Designing a minibinder against PatD

A phenylalanine ring on a helix, flanked by methionine, leucine and charged side chains, marked this site on the heterocyst frequency control protein PatD from Planktothrix. All structures and binding effects described here came from prediction, with nothing measured.

Target sequence: MLSKSTSQAIDQFQNTLKQLHTTLILVPFDSTDLKQTFQQAKVTFQTQIMGINESDFDPPVESKIQSYLTETHKQMRLLEMDLKFLQASHQSATFRTRLTQIQNRLDLLLSYGEAILKDV

Starting binder: SAEAIEDEAQEAVYENIEKLTDEQLDKLMALFEFYDSMIAAAQYISDEEKREELQEKLAKELLEKAKEIINE

Below, residues numbered up to 72 belong to the binder, and higher numbers to the target. The binder's first helix crossed Phe85 and reached Arg98, while its second ran along Arg77, Met81 and Lys84. Each mutant was built on and compared with the reference, the best design so far.

Mutant 1. Leucine replaced both Glu6, which grazed His90, and Phe32, which lay against Phe85; threonine replaced Asp36, which grazed Ala88. Predicted binding was stronger, and this became the reference. In a shifted pose, both leucines met Phe85, Leu32 also reached Met81 and Lys84, and Thr36 hydrogen-bonded to Gln87 and the Lys84 backbone. Together they probably buried more nonpolar surface.

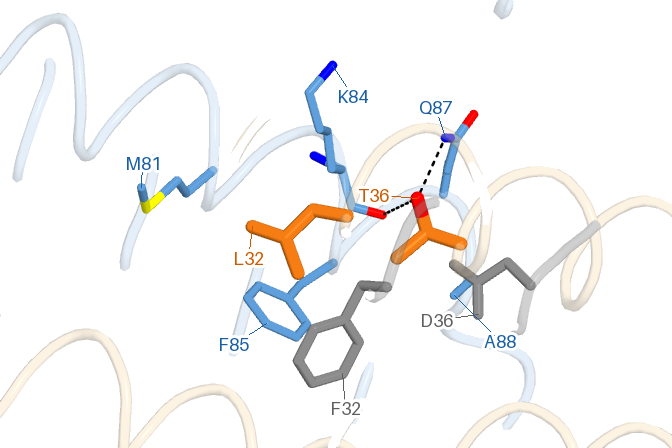
Thr36 replacing Asp and Leu32 replacing Phe near Met81, Lys84, Phe85 and Gln87, with old side chains gray, new ones orange and target residues blue. These views use one predicted model apiece and draw its polar contacts as dashes; the discussion ignores those that don't recur across predictions.

Mutant 2. Phenylalanine went in place of Leu32, which spanned Met81, Lys84 and Phe85; lysine in place of Glu33, salt-bridged to Lys84; and aspartate in place of Ser37, hydrogen-bonded to Gln87. It was predicted to bind more weakly. The pose moved, Phe32 touched only Phe85, and the other two lost steady contact. Lys33 may have been repelled by Lys84.

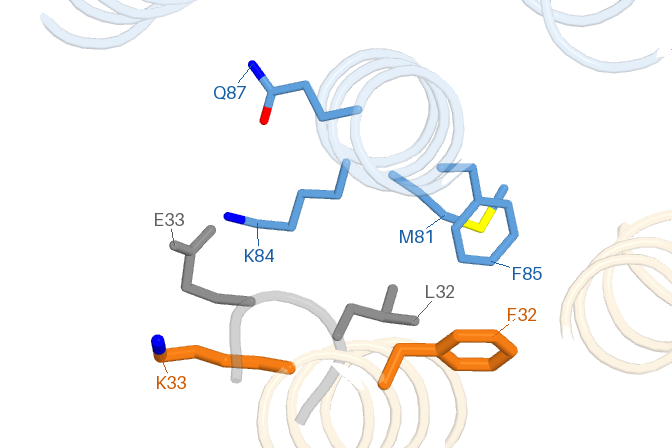
Phe32 replacing Leu and Lys33 replacing Glu near Met81, Lys84 and Phe85.

Mutant 3. Leucine replaced Ala9, which brushed Phe85, and valine replaced Tyr14, which contacted Leu78, Met81 and Asp82. Aspartate replaced Ser37, the partner of Gln87, and tyrosine replaced Leu63, outside the interface. Tighter binding was predicted, so all four changes entered the reference. Leu9 settled on Phe85, Asp37 held Gln87, and Tyr63 made no steady contact. Val14 hardly reached the target, but Gln10 now hydrogen-bonded to Asp82, perhaps compensating for the missing tyrosine.

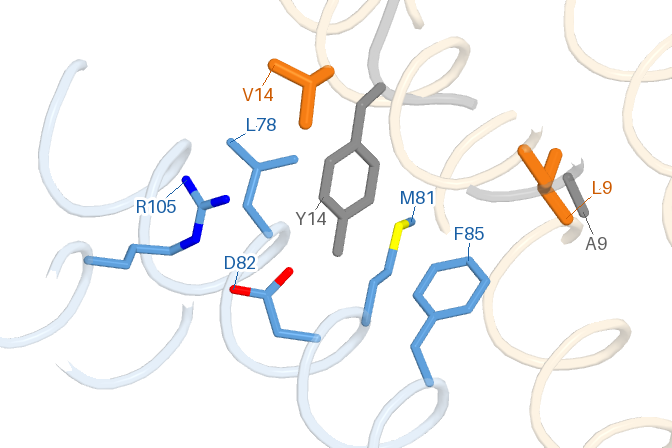
Val14 replacing Tyr and Leu9 replacing Ala near Leu78, Asp82 and Phe85.

Mutant 4. The changes were aspartate for Glu18, which lay along Lys74 in a salt bridge; phenylalanine for Leu28, on Met81; and arginine for Gln55, which grazed His90. Predicted binding weakened. Phe28 still met Met81, and Arg55 hydrogen-bonded to the Ala88 backbone. The shorter Asp18 kept the bridge without the packing, a possible cost.

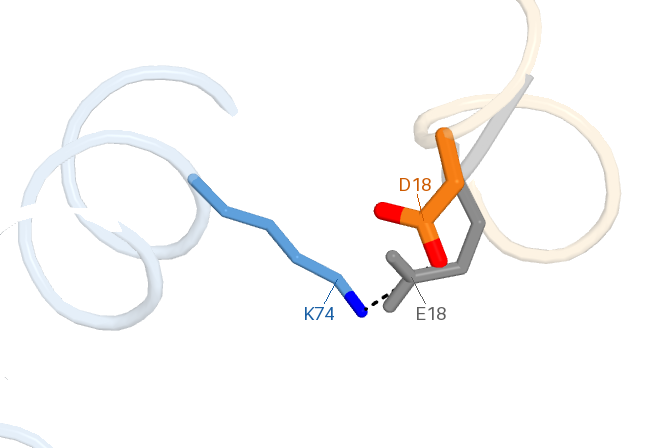
Asp18 replacing Glu beside Lys74.

Mutant 5. Methionine replaced Leu6, on Phe85; lysine replaced Leu25, on Arg77 and Met81; serine replaced Asp37, bonded to Gln87; and aspartate replaced Gln43, on His90. The prediction was for weaker binding. Met6 and Ser37 kept their partners, but Asp43 slipped from His90. Lys25 lost Met81 and put positive charge beside Arg77, plausibly a poor exchange.

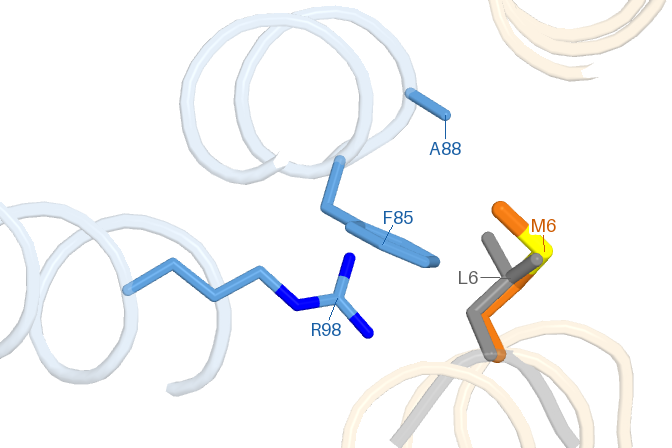
Met6 replacing Leu near Phe85, Ala88 and Arg98.

Mutant 6. Three salt-bridging residues changed: Asp7 (paired with Arg98) to glutamate, Asp22 (Arg77) to tyrosine and Glu33 (Lys84) to valine. Methionine also replaced Leu32, on Met81, Lys84 and Phe85. Predicted binding was far weaker. No reliable pose emerged, so contacts could not explain it, though removing two acids facing basic residues may have contributed.

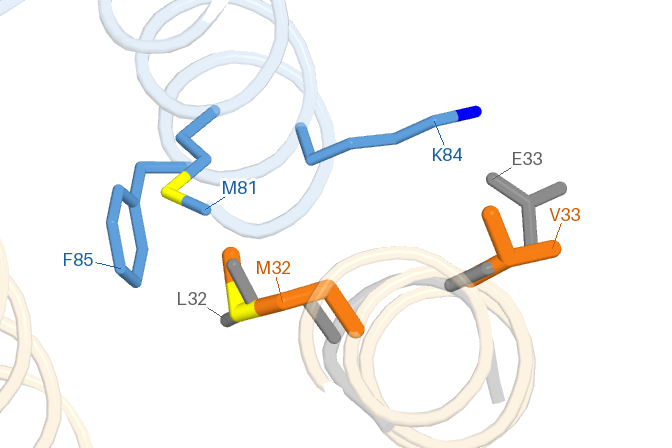
Met32 replacing Leu and Val33 replacing Glu near Met81, Lys84 and Phe85.

Mutant 7. This had glutamate in place of Asp7, paired with Arg98; tyrosine in place of Leu25, on Arg77 and Met81; and serine in place of Ile39, on Ala88. Predicted binding was about the same, and the reference stood. Glu7 lost Arg98, while Tyr25 hydrogen-bonded to Glu80 and the Arg77 backbone, and Ser39 to His90. Gains and losses apparently balanced.

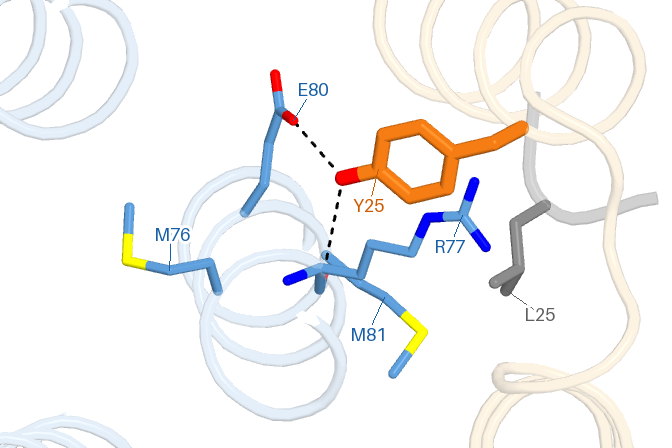
Tyr25 replacing Leu near Arg77, Glu80 and Met81.

Mutant 8. Isoleucine replaced Leu6, on Phe85; phenylalanine replaced Leu32, on Met81, Lys84 and Phe85; and serine replaced Thr36, on Lys84 and Ala88. It was predicted to bind much more weakly. Ile6 retained Phe85, but Phe32 lost Met81 and Ser36, a methyl group smaller, scarcely reached Ala88. Even conservative changes seemed to loosen this patch.

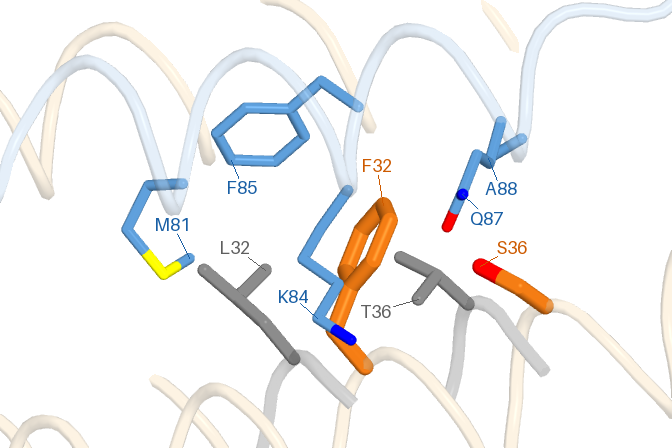
Phe32 replacing Leu and Ser36 replacing Thr near Met81, Lys84, Phe85 and Ala88.

Mutant 9. Isoleucine replaced Val14, which brushed Leu78 and Arg105; glutamate replaced Asp22, paired with Arg77; and leucine replaced Gln55, which grazed His90. Predicted binding hardly moved, and nothing was kept. Ile14 stayed marginal, Glu22 preserved the bridge and touched His73, and Leu55 rested on His90. These peripheral gains seemed to matter little.

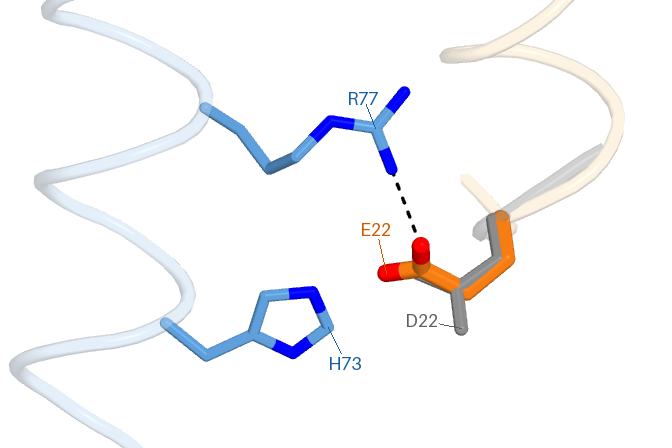
Glu22 replacing Asp near His73 and Arg77.

Mutant 10. Phenylalanine went in place of Leu9, on Phe85; glutamine in place of Glu18, paired with Lys74; and arginine in place of Gln55, near His90. Predicted binding fell sharply. Phe9 still met Phe85 and Arg55 lay against His90, but Gln18 let go of Lys74, presumably for lack of charge. Thr36 and Asp37 also lost contacts.

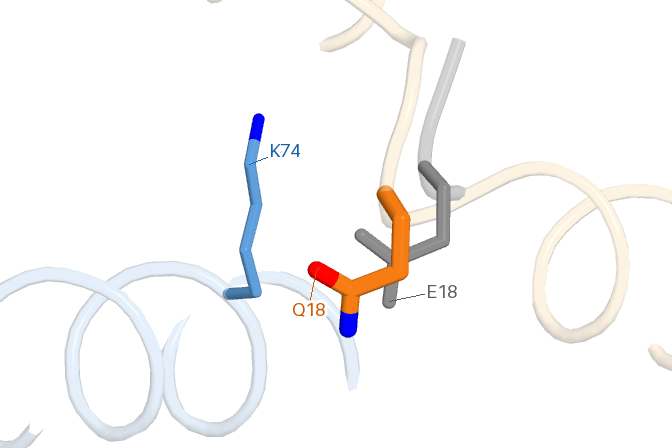
Gln18 replacing Glu beside Lys74.

Mutant 11. Arginine replaced Glu3, which engaged His90, Gln91, Thr94 and Arg98; lysine replaced Leu9, on Phe85; and methionine replaced Leu25, on Arg77 and Met81. Predicted binding was little changed, leaving the reference in place. Arg3 kept only His90, and positions 6 and 9 left Phe85. The binder shifted, and new contacts from Leu6 and Asp7 to His90, and Met25 to Leu78, perhaps compensated.

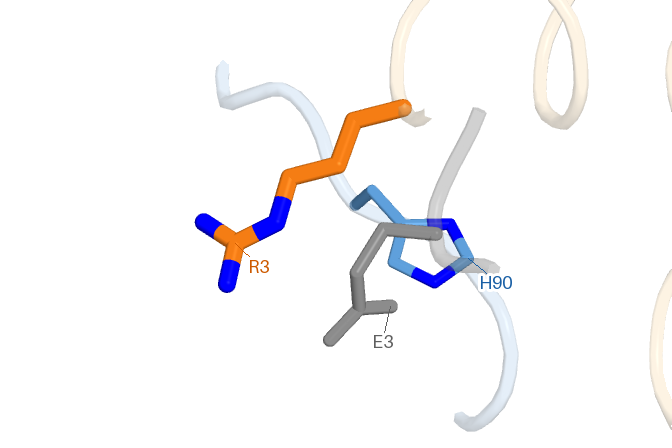
Arg3 replacing Glu beside His90, with the old binder overlaid on the new pose.

Mutant 12. Isoleucine and phenylalanine replaced Leu6 and Leu9, both on Phe85. Alanine replaced Val14, near Leu78 and Arg105, and glutamate replaced Ala40, which grazed Gln87. Much weaker binding was predicted. Ile6 and Phe9 still touched Phe85, and the other two remained marginal. Glu3 and Gln10 lost hydrogen bonds, suggesting that the first helix sat less well.

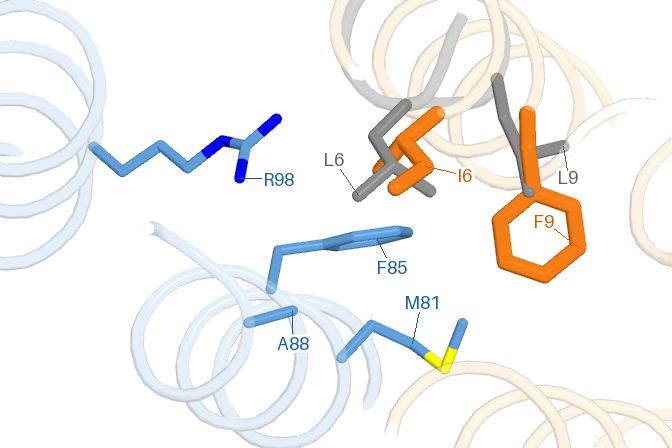
Ile6 and Phe9 replacing leucines near Met81, Phe85 and Arg98.

Mutant 13. Proline replaced Glu3, with its contacts from His90 to Arg98, and threonine replaced Leu9, on Phe85. Glutamate and valine replaced Asp22 and Asp26, both paired with Arg77. This mutant was predicted to bind more weakly. Thr9 and Glu22 kept their partners, but Pro3 retained only a backbone hydrogen bond to Arg98, and Val26 lost Arg77. Losing salt bridges at both ends may have hurt.

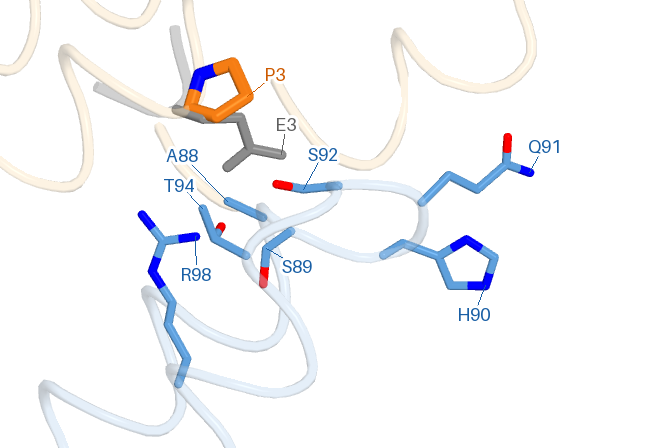
Pro3 replacing Glu near His90, Gln91, Thr94 and Arg98.

Mutant 14. Aspartate replaced Glu18, on Lys74; methionine replaced Leu25, on Arg77 and Met81; tyrosine replaced Leu28, on Met81; and alanine replaced Glu53, outside the interface. Predicted binding came out weaker. Tyr28 held Met81, but Met25 lost it, and Asp18 bridged to Lys74 without packing. As in mutant 4, the shorter acid and the ring at 28 could not be separated as causes.

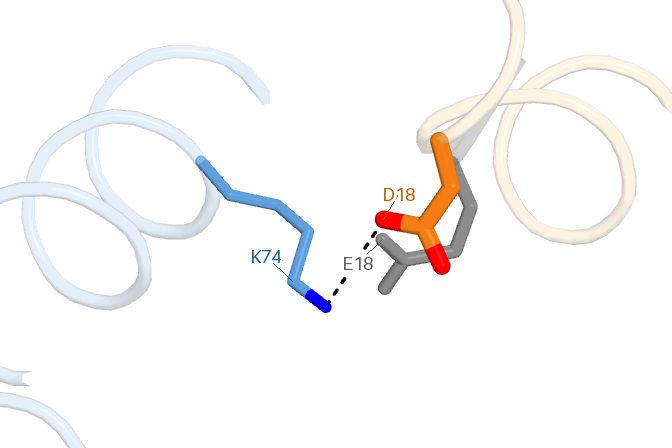
Asp18 replacing Glu next to Lys74.

Mutant 15. Lysine replaced both Leu9, on Phe85, and Ala40, near Gln87. Arginine replaced Ile17, on Lys74 and Leu78, and alanine replaced Leu32, on Met81, Lys84 and Phe85. The predicted loss of binding was large. In a shifted pose, Lys9 lost contact, Lys40 stayed marginal and Ala32 kept only Phe85. Arg17 paired with Asp82 but approached Arg105, so repulsion may have compounded the thinner packing.

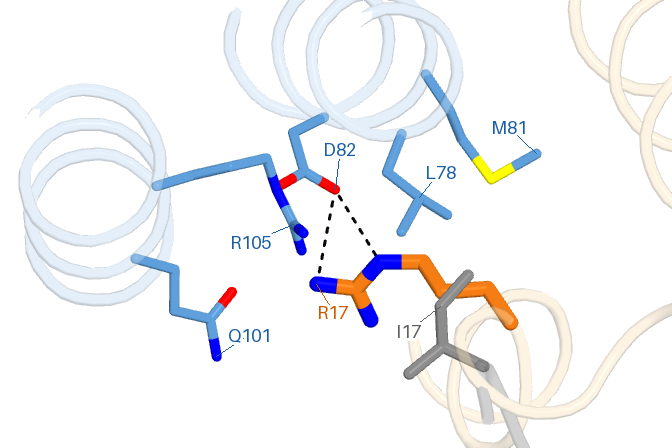
Arg17 replacing Ile near Leu78, Asp82 and Arg105, with the old binder overlaid on the new pose.

Mutant 16. Asparagine replaced Glu3, which engaged His90, Gln91, Thr94 and Arg98; lysine replaced Gln10, which touched Asp82, Phe85 and Gln101; and serine replaced Asp37, bonded to Gln87. Predicted binding held level, so the reference remained. Asn3 bonded only to Thr94, and Ser37 drifted from Gln87. A Lys10 salt bridge to Asp82, although near Arg105, and regained Thr36 hydrogen bonds may have offset this.

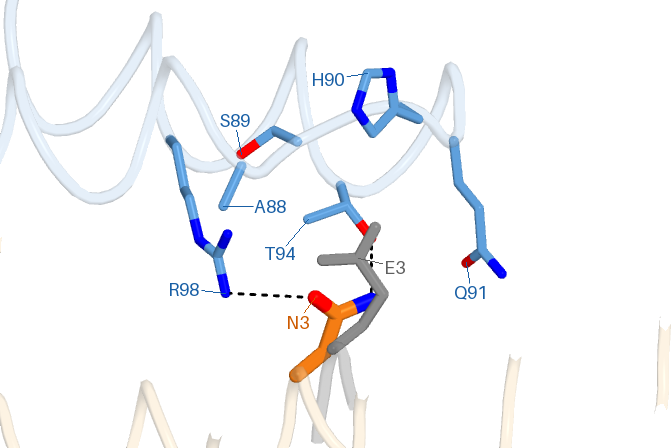
Asn3 replacing Glu near His90, Thr94 and Arg98.

The best design was mutant 3, which also carried the changes of mutant 1. It was predicted to bind far more tightly than the starting binder, with a confidently modelled interface.

Final binder: SAEAILDELQEAVVENIEKLTDEQLDKLMALLEFYTDMIAAAQYISDEEKREELQEKLAKELYEKAKEIINE

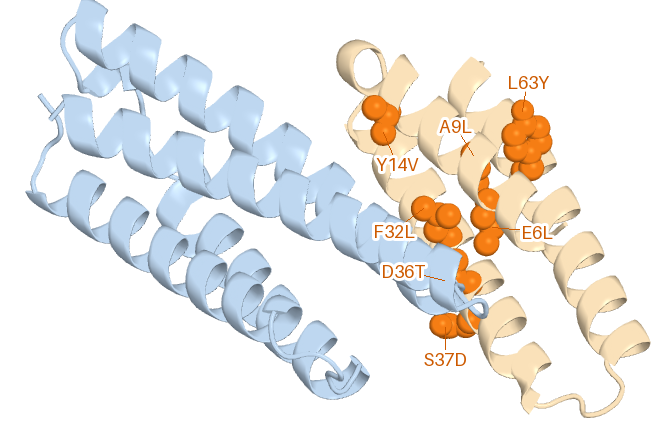
The final complex, with the target pale blue, the binder pale orange and side chains differing from the start as orange spheres.

Because changes always came in groups, the preferences at single positions remain inferences. The predictions favored nonpolar cover for the target's Phe85 and Met81: leucines at binder positions 6, 9, 28 and 32, supported by Val13, Leu25 and Met29, with Ile17 on Leu78 and Thr36 against Lys84 and Ala88. Around this core they favored acids facing basic residues: Glu18 for Lys74, Asp22 and Asp26 for Arg77, and Glu33 for Lys84. Gln10 supplied hydrogen bonds to Asp82 and Gln101. Glu3 and Asp7 paired with Arg98, though either could be changed without net predicted loss when other contacts formed.

The predictions argued against aromatic rings at 9, 28 or 32, any departure from leucine at 6 or 32, shortening Glu18, and removing the acids facing Lys74, Arg77 or Lys84.